The target is a thioredoxin family protein from Nitrospirota.

Target sequence: MIQVTILSRHQCELCDVVLNMARRLQATTPFGLNHVNIDADAQLLARYGSRVPVLLIDQVEIGSGAITEADLRRAIKRARWRKPISRILSRLRATLRRGRPFL

Starting antibody Fv, with each chain numbered sequentially: VH: QVQLVESGGGSVQPGRSLRLSCEASGFTVRDSWLHWVRQPPGKGLEWVSSIYKDNGYIAYADSVKGRFTISRDNARNSLYLQMNSLRLEDTAFYYCAKKNVGGSGGYGYREYWGQGTLVTVSS VL: QSVLTQPPSASGTPGQRVTISCSGSSSNIEDAFIYWYQQLPGTAPKLLIYRDNERASGVPDRFSGSRSGTSASLAISGLRSEDEADYYCAATGNTENFGRVFGTGTKVTVL

Predicted complex (target, then binder):
Amino acid sequence: MIQVTILSRHQCELCDVVLNMARRLQATTPFGLNHVNIDADAQLLARYGSRVPVLLIDQVEIGSGAITEADLRRAIKRARWRKPISRILSRLRATLRRGRPFL
Amino acid sequence: QVQLVESGGGSVQPGRSLRLSCEASGFTVRDSWLHWVRQPPGKGLEWVSSIYKDNGYIAYADSVKGRFTISRDNARNSLYLQMNSLRLEDTAFYYCAKKNVGGSGGYGYREYWGQGTLVTVSS
Amino acid sequence: QSVLTQPPSASGTPGQRVTISCSGSSSNIEDAFIYWYQQLPGTAPKLLIYRDNERASGVPDRFSGSRSGTSASLAISGLRSEDEADYYCAATGNTENFGRVFGTGTKVTVL
């Protein structure tokens, strides 16, 4: 289903608060939750280290910092609306890209 | 060397206003998770307000909502607490404090607190 | 505002072990981490323990934290006269206010 990823670092109280909220919300709202600690990854640290916690939904960055429960609920709701449209567009692009006649 | 220095405390009558300042050095206020915490003389600690760097995520304790306003001035590297409609129960030492947002910079985990400034509300 | 309950005082003689409890409700502690502060007379609080049981930088290992459910504890082993202070637990806030909930405080006296 929708995959929610939270990028975090060690010694980050704000990351702890946001991650605990996401785990609690998952008990009543269906989504996958992935926690990624970025301290051991130099590229992720360079890109995200000063902005943790970072919220991604299906690998798309949605927000960072003091993410509220309302923010996460809204982001999940928006992601659910986009999935049917994205699948339709991907099928159309695949068809046109291959150059197949419609016959 | 991180420092936080509060100022602007004093004695005022109920219903009046004060503005507290917290001047920061050794870090930037813009990139920080900052708090006001108060302590009535001889009593315990009470969180008052927080501000998180971007987007102005701002929160207040229920006891001060609508009366107190937290703000920052990035150019002066300072944090403020505007306190309106002061009450007797607002009498306290007021501290500004900095929390960690991630990474310790090789010095380990610690928090930084100012020395406090006393606000006395009395008729 | 929710509060964490601590005993108002604790005491010991030099060299003894003193423990301080911190009790919360499931609504303010279950999904939170516990922090411990030392406040010497006339000074600002100093962080001792973060995330239930991790010592802050420069804190001696005779200070230790532990947690079981909605109860947490600070232990001071090898008690010294300079440990005479007020001690506060605190819990991480939630995403509604991102604040911190403080305990009622415990005065430790060295006899």

All structures and binding outcomes here are computed predictions, not measurements.

The first mutant is light-chain G93S + F98V. In CDR-L3, G93 grazes target V17, while F98 rests against target L14, V17, V18 and A66. Under these substitutions, predicted binding is far worse, and the starting design remains the current lead. No reliable complex emerges. Valine is probably too short to cover the hydrophobic patch, although the serine may also contribute.

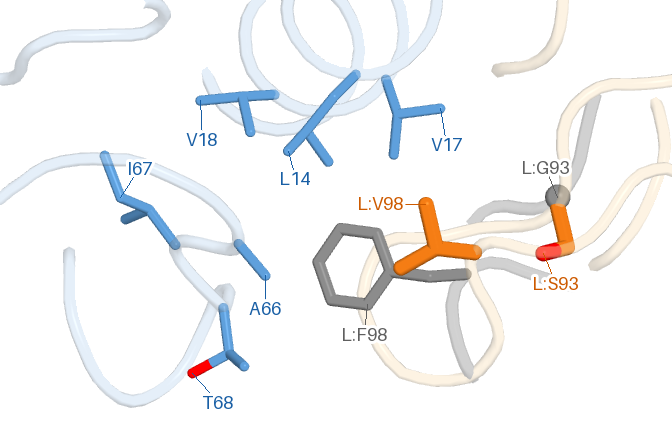
Light-chain F98V + G93S near target L14, V17, V18 and A66, with old side chains in gray, new ones in orange and target residues in blue. Each close-up shows one of several predicted models, with close polar atoms joined by dashes; the text counts only contacts that most of the models share.

Heavy-chain G102K + light-chain Y50K replaces a CDR-H3 glycine that skims the target loop from R9 to C12 and a framework tyrosine at the edge of target Q11. Swap these in and the antibody ends up a much weaker predicted binder than the current lead. The model cannot place it with confidence. Lysine may crowd the loop or bring positive charge too near target R9.

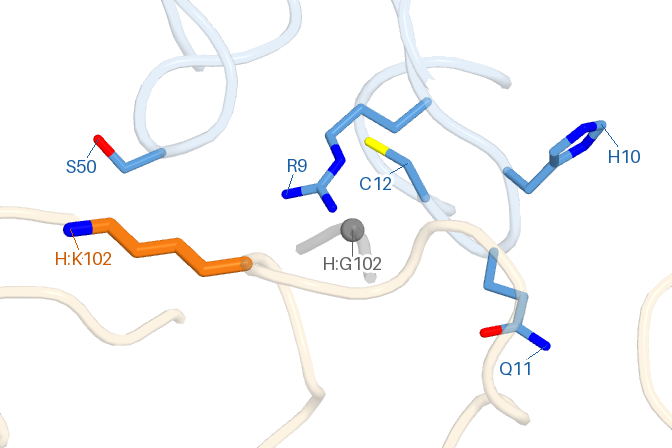
Heavy-chain G102K, overlaid on the earlier pose, beside target R9, H10, Q11 and C12.

Heavy-chain Y52R + Y57H alters two CDR-H2 tyrosines, which lie against target L14 and A66, respectively. With this pair, the mutant likely ranks far below the current lead. Its binding mode is unresolved. Both target partners are nonpolar and are probably poorly served by more polar side chains.

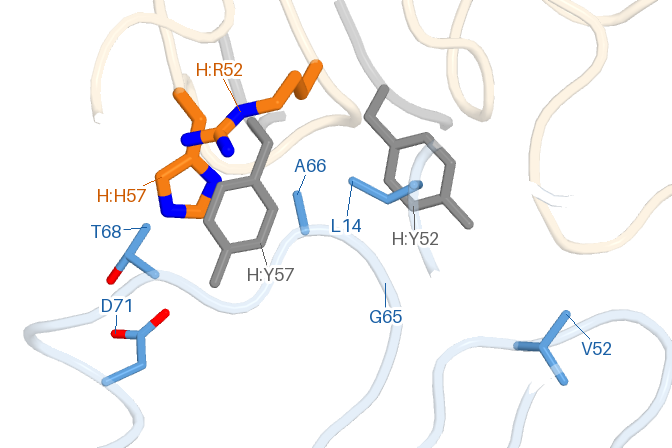
Heavy-chain Y52R + Y57H near target L14 and A66.

The next mutant combines heavy-chain Y52R + S104D with light-chain R51K + T92K. Heavy-chain Y52 contacts target L14, and S104 hydrogen-bonds to target Q11. Light-chain R51 forms a salt bridge with target D16, and T92 sits against target E13 and V17. When these substitutions are applied, contact with the target should weaken sharply. No dependable pose results. Arginine beside target L14 is again suspect, but so is a long lysine in the threonine's place.

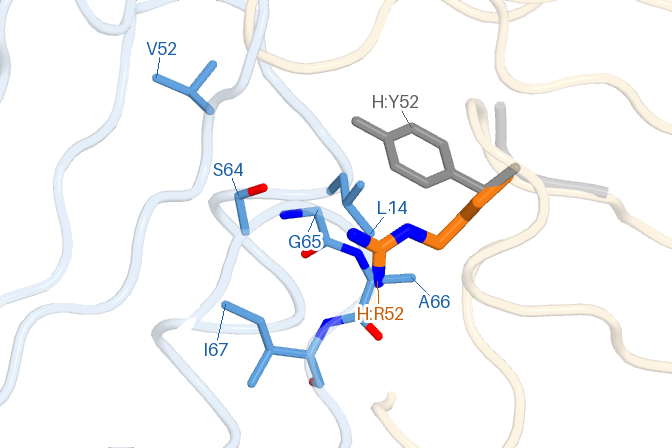
Heavy-chain Y52R, overlaid on the earlier pose, near target L14, V52 and A66.

In heavy-chain K53R + light-chain N97T, the original CDR-H2 lysine hydrogen-bonds to the backbone of target S50, and the CDR-L3 asparagine has no lasting contact. Under this pair, predicted binding is better, and the mutant becomes the current lead. Heavy-chain R53 keeps the hydrogen bond and also leans on target R51, while light-chain T97 stays clear. The broader arginine tip may help, though an indirect effect of the threonine is possible.

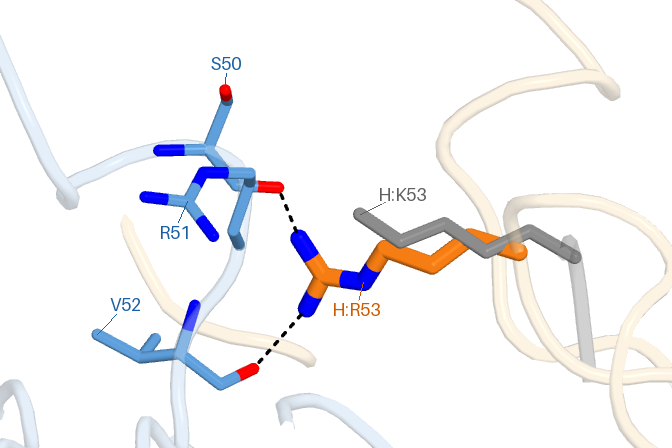
Heavy-chain K53R beside target S50, R51 and V52.

Heavy-chain S104P + light-chain A32Y removes the serine that hydrogen-bonds to target Q11 and enlarges a CDR-L1 alanine that makes no steady contact. Swap these in and the antibody is predicted to bind much like the current lead, which is retained. The proline brushes target R9 and the tyrosine brushes target R24. Light-chain T92 loses a hydrogen bond to target E13, and light-chain F98 loses target V18. The serine's hydrogen bond appears dispensable in this combination.

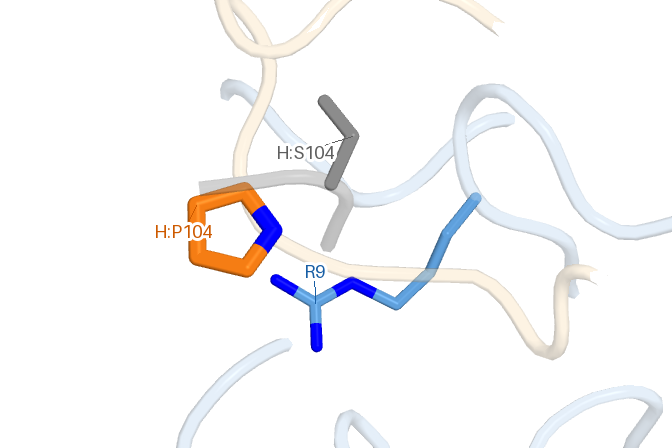
Heavy-chain S104P near target R9, with the old binder overlaid on the new pose.

Heavy-chain K99G + N100P changes two CDR-H3 residues that engage target E13, K99 through a salt bridge and N100 through a backbone hydrogen bond. With both, the mutant likely ranks far below the current lead. No convincing complex forms. Glycine cannot offset the glutamate's charge, a plausible cause, although the pair does not separate this from the proline's effect.

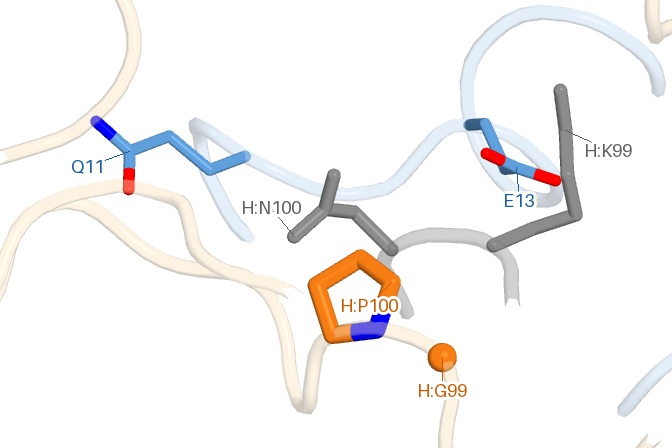
Heavy-chain K99G + N100P near target Q11 and E13.

Heavy-chain G108N + E111K also falls in CDR-H3, where G108 lightly touches target Q11 and E111 lies near the like-charged target E13. When this pair is applied, contact with the target should weaken greatly. The model finds no trustworthy pose, even though a lysine might seem to suit target E13. The loop may need glycine's flexibility, or E111 may help organize nearby basic residues of the antibody.

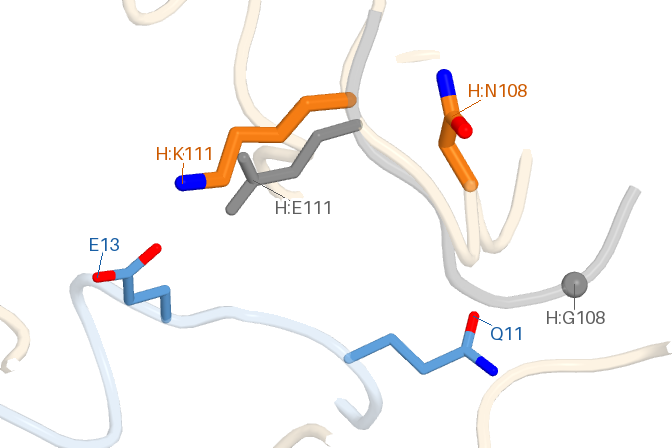
Heavy-chain G108N + E111K, overlaid on the earlier pose, near target Q11 and E13.

In light-chain D31K + F98L, the original CDR-L1 aspartate forms a salt bridge with target R24 and a backbone hydrogen bond to target N20. F98 covers target L14, V17, V18 and A66 to T68. Under these substitutions, predicted binding is far worse than the current lead's. K31 keeps the backbone bond and still lies against target R24, but the salt bridge is gone. L98 only grazes target L14, V17 and A66. Lost charge pairing and thinner hydrophobic coverage probably both matter.

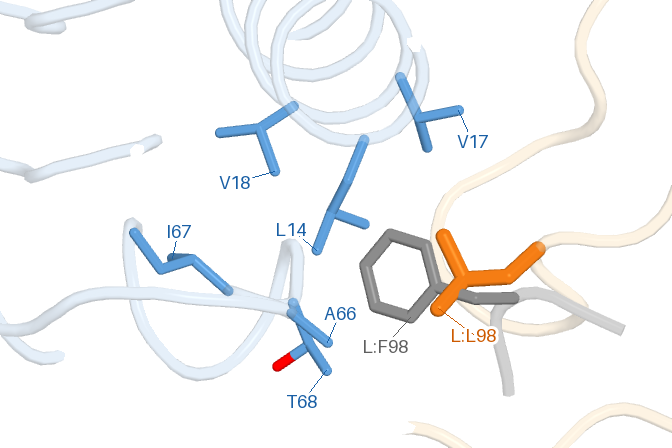
Light-chain F98L beside target L14, V17, V18, A66, I67 and T68.

Heavy-chain Y52L + G108F replaces the tyrosine resting on target L14 and A66 and the glycine skirting target Q11. Swap these in and the antibody ends up a far weaker predicted binder than the current lead. Its placement is uncertain. Leucine may not substitute for a flat ring, and phenylalanine may not fit where the loop had no side chain.

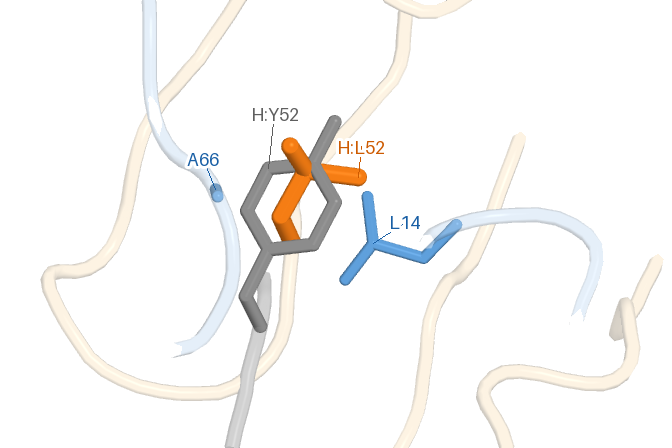
Heavy-chain Y52L near target L14 and A66.

Heavy-chain W33F + E111D shortens the CDR-H1 tryptophan that meets target E13 and L14, along with the glutamate near target E13. With this pair, the mutant likely ranks far below the current lead. Neither new residue holds a contact, and light-chain F98 slips off target V18. Although both substitutions are conservative, the smaller ring seems unable to reach the target, and the shorter acid may unsettle CDR-H3.

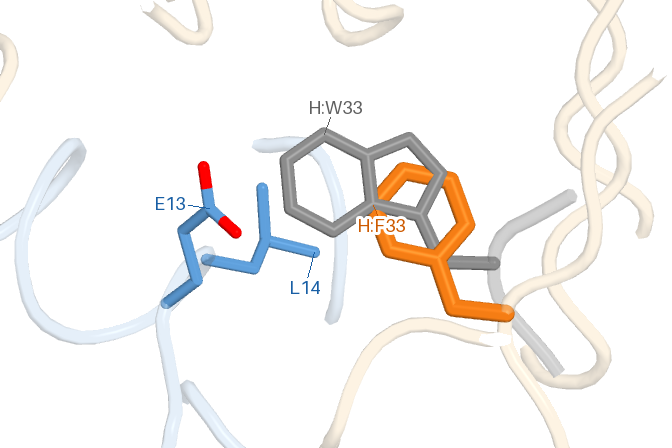
Heavy-chain W33F near target E13 and L14.

Heavy-chain N100P + light-chain T95S changes the asparagine whose backbone bonds to target E13 and a CDR-L3 threonine that touches target M21. When this pair is applied, contact with the target should strengthen, and the mutant becomes the current lead. Heavy-chain P100 settles against target Q11, while light-chain S95 loses contact. Backbone hydrogen bonds appear from heavy-chain G108 to target Q11 and from light-chain T92 to target E13. Heavy-chain G102 switches its backbone bond from target Q11 to H10, and heavy-chain Y52 leaves target L14. Proline may hold CDR-H3 in a favorable shape, and its tolerance here points to K99G as the earlier liability.

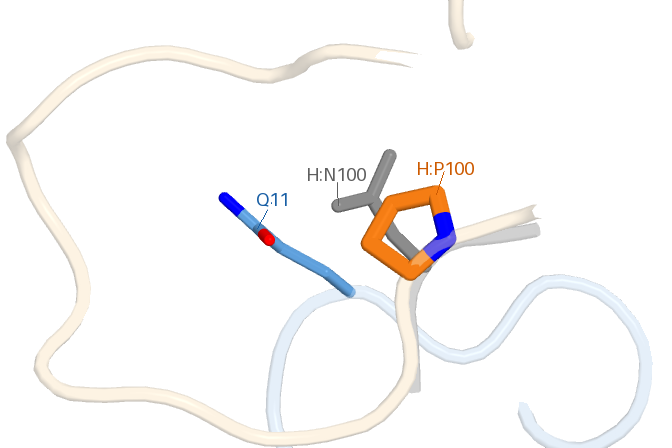
Heavy-chain N100P beside target Q11, with the old binder overlaid on the new pose.

In heavy-chain Y107S + light-chain D31G, the original tyrosine has no persistent contact, whereas the aspartate engages target N20, M21 and R24. Under this pair, predicted binding is worse than the current lead's. Heavy-chain S107 skims target Q11, and light-chain G31 makes backbone hydrogen bonds to target N20 and R24. However, target R24 loses its salt bridges to both light-chain D31 and E30, which probably outweighs small gains elsewhere.

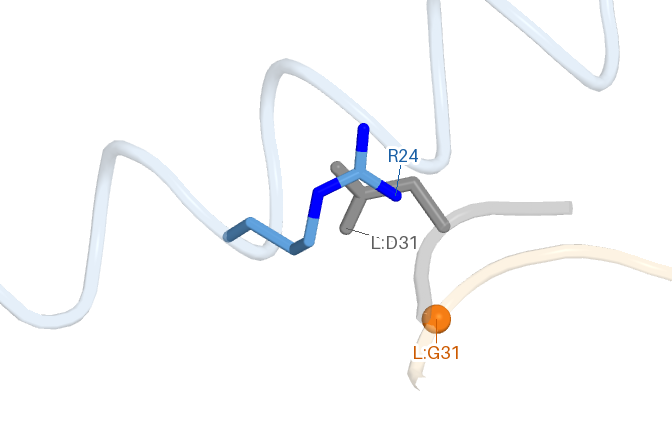
Light-chain D31G near target R24, with the old binder overlaid on the new pose.

Heavy-chain Y52F + R53L + G105P + Y109W spans two loops. In the current lead, Y52 lies against target S50, R51 and V52, R53 grazes target S50, G105 grazes target H10, and Y109 contacts target Q11. Swap these in and the antibody ends up a stronger predicted binder, becoming the current lead. F52 rests on target L14, P105 meets target H10, and W109 spans target Q11 and E13. L53 makes no stable contact, and light-chain F98 loses target V18. Better ring packing and a stiffer CDR-H3 are plausible reasons, but no single substitution can be credited.

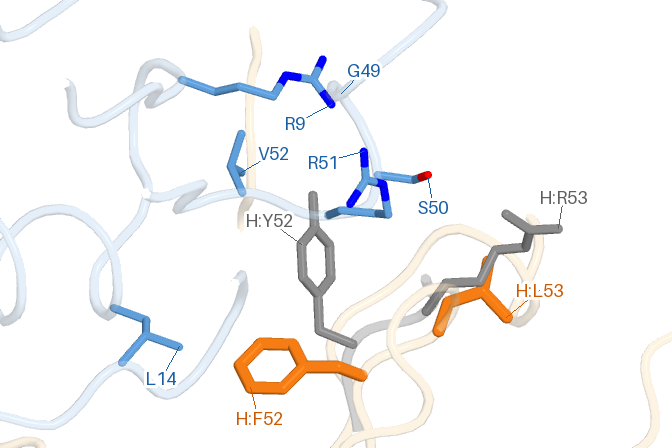
Heavy-chain Y52F + R53L near target L14, S50, R51 and V52.

Heavy-chain G56L + P100N enlarges a CDR-H2 glycine without steady target contact and reverts the proline lying against target Q11. With this pair, the mutant likely ranks far below the current lead. No credible pose is obtained. Earlier leads tolerate N100, so either the remodeled CDR-H3 now depends on proline or leucine distorts CDR-H2.

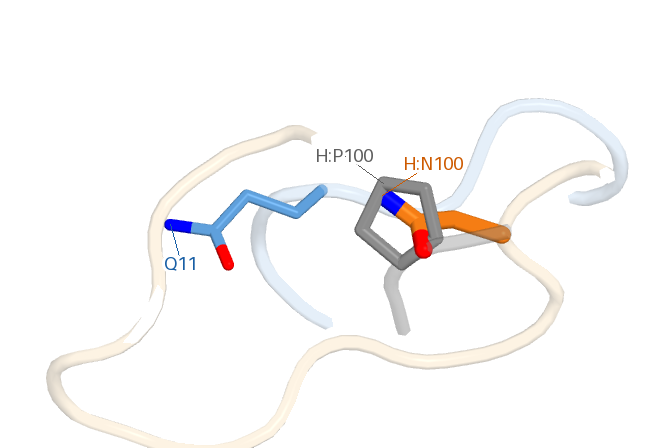
Heavy-chain P100N beside target Q11.

The next mutant joins heavy-chain P105R + G108P to light-chain E30G + D31G. Heavy-chain P105 contacts target H10, the G108 backbone bonds to target Q11, and both light-chain acids form salt bridges with target R24. When these substitutions are applied, contact with the target should weaken relative to the current lead. Heavy-chain R105 and P108 only brush their partners, though heavy-chain Y107 gains a backbone bond to target Q11. Light-chain G30 loses contact, and G31 offers target R24 only a backbone bond. The missing salt bridges and looser CDR-H3 fit probably share responsibility.

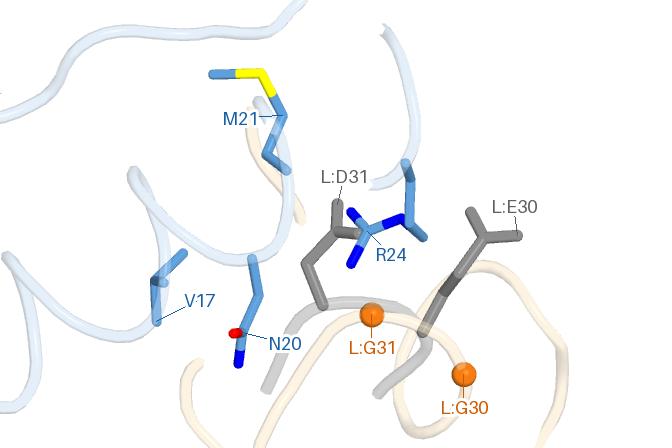
Light-chain E30G + D31G near target N20, M21 and R24.

In heavy-chain D54N + V101Y + G102H + W109S, the original D54 grazes target S50, V101 touches target R9, G102 bonds to the target H10 backbone, and W109 covers target Q11 and E13. Under these substitutions, predicted binding is far worse than the current lead's. The pose shifts, with Y101 reaching target L14 and V52 and H102 meeting target R9, H10 and C12. N54 and S109 make no lasting contact, and heavy-chain P100, P105 and G108 lose their hold on target H10 and Q11. The added bulk seems to displace a well-fitted loop.

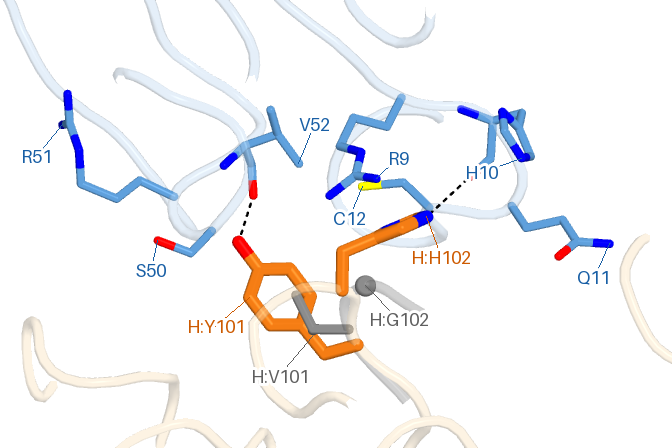
Heavy-chain V101Y + G102H near target R9, H10, C12 and V52, with the old binder overlaid on the new pose.

Heavy-chain Y57F + light-chain D31R changes the tyrosine on target A66 and the aspartate engaging target N20, M21 and R24. Swap these in and the antibody ends up a weaker predicted binder than the current lead. Heavy-chain F57 preserves the contact with target A66. Light-chain R31 places a positive charge beside target R24, and light-chain E30 also loses its salt bridge there, so repulsion is the likelier cause.

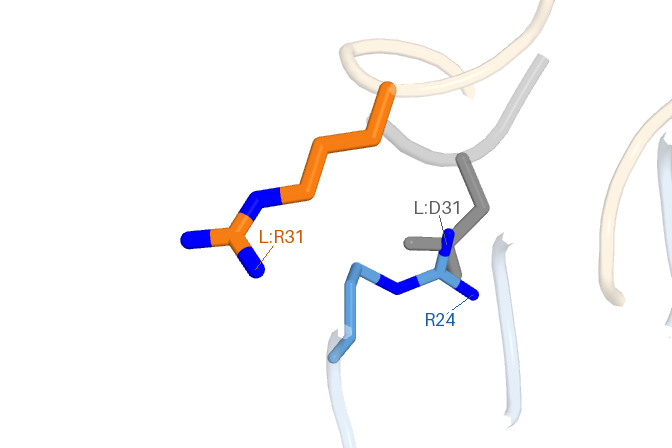
Light-chain D31R near target R24, with the old binder overlaid on the new pose.

The best design overall carries heavy-chain Y52F + K53L + N100P + G105P + Y109W and light-chain T95S + N97T. It is predicted to bind far better than the starting design, with a confidently modeled interface.

Final sequence: VH: QVQLVESGGGSVQPGRSLRLSCEASGFTVRDSWLHWVRQPPGKGLEWVSSIFLDNGYIAYADSVKGRFTISRDNARNSLYLQMNSLRLEDTAFYYCAKKPVGGSPGYGWREYWGQGTLVTVSS VL: QSVLTQPPSASGTPGQRVTISCSGSSSNIEDAFIYWYQQLPGTAPKLLIYRDNERASGVPDRFSGSRSGTSASLAISGLRSEDEADYYCAATGNSETFGRVFGTGTKVTVL

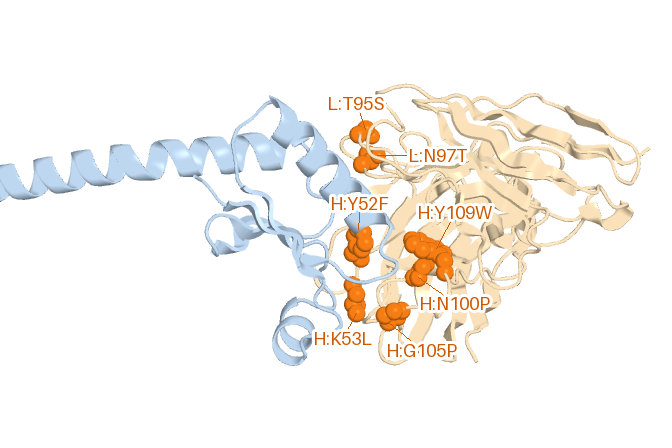
The whole final complex, with the target in pale blue, the binder in pale orange and side chains that differ from the start as orange spheres.

The predictions favor aromatic coverage of the target's hydrophobic patch around L14, V17 and A66, supplied by light-chain F98 and heavy-chain W33, F52 and Y57. They also favor complementary charges along the adjoining target helix. Heavy-chain K99 and light-chain R100 pair with target E13, light-chain R51 pairs with target D16, and light-chain E30 and D31 pair with target R24. A compact light-chain T92 fits against target E13 and V17. The target loop from R9 to Q11 is best matched by a heavy-chain CDR-H3 with prolines at 100 and 105, glycines at 102 and 108 making backbone hydrogen bonds, and a broad ring at 109.

The predictions disfavor smaller side chains at light-chain 98 or heavy-chain 33, nonaromatic residues at heavy-chain 52, added bulk at the two CDR-H3 glycines, and loss or reversal of the charges facing target R24. They also favor keeping heavy-chain K99 and E111, despite the latter's proximity to target E13. Because every mutant combines substitutions, these preferences for individual positions remain inferences.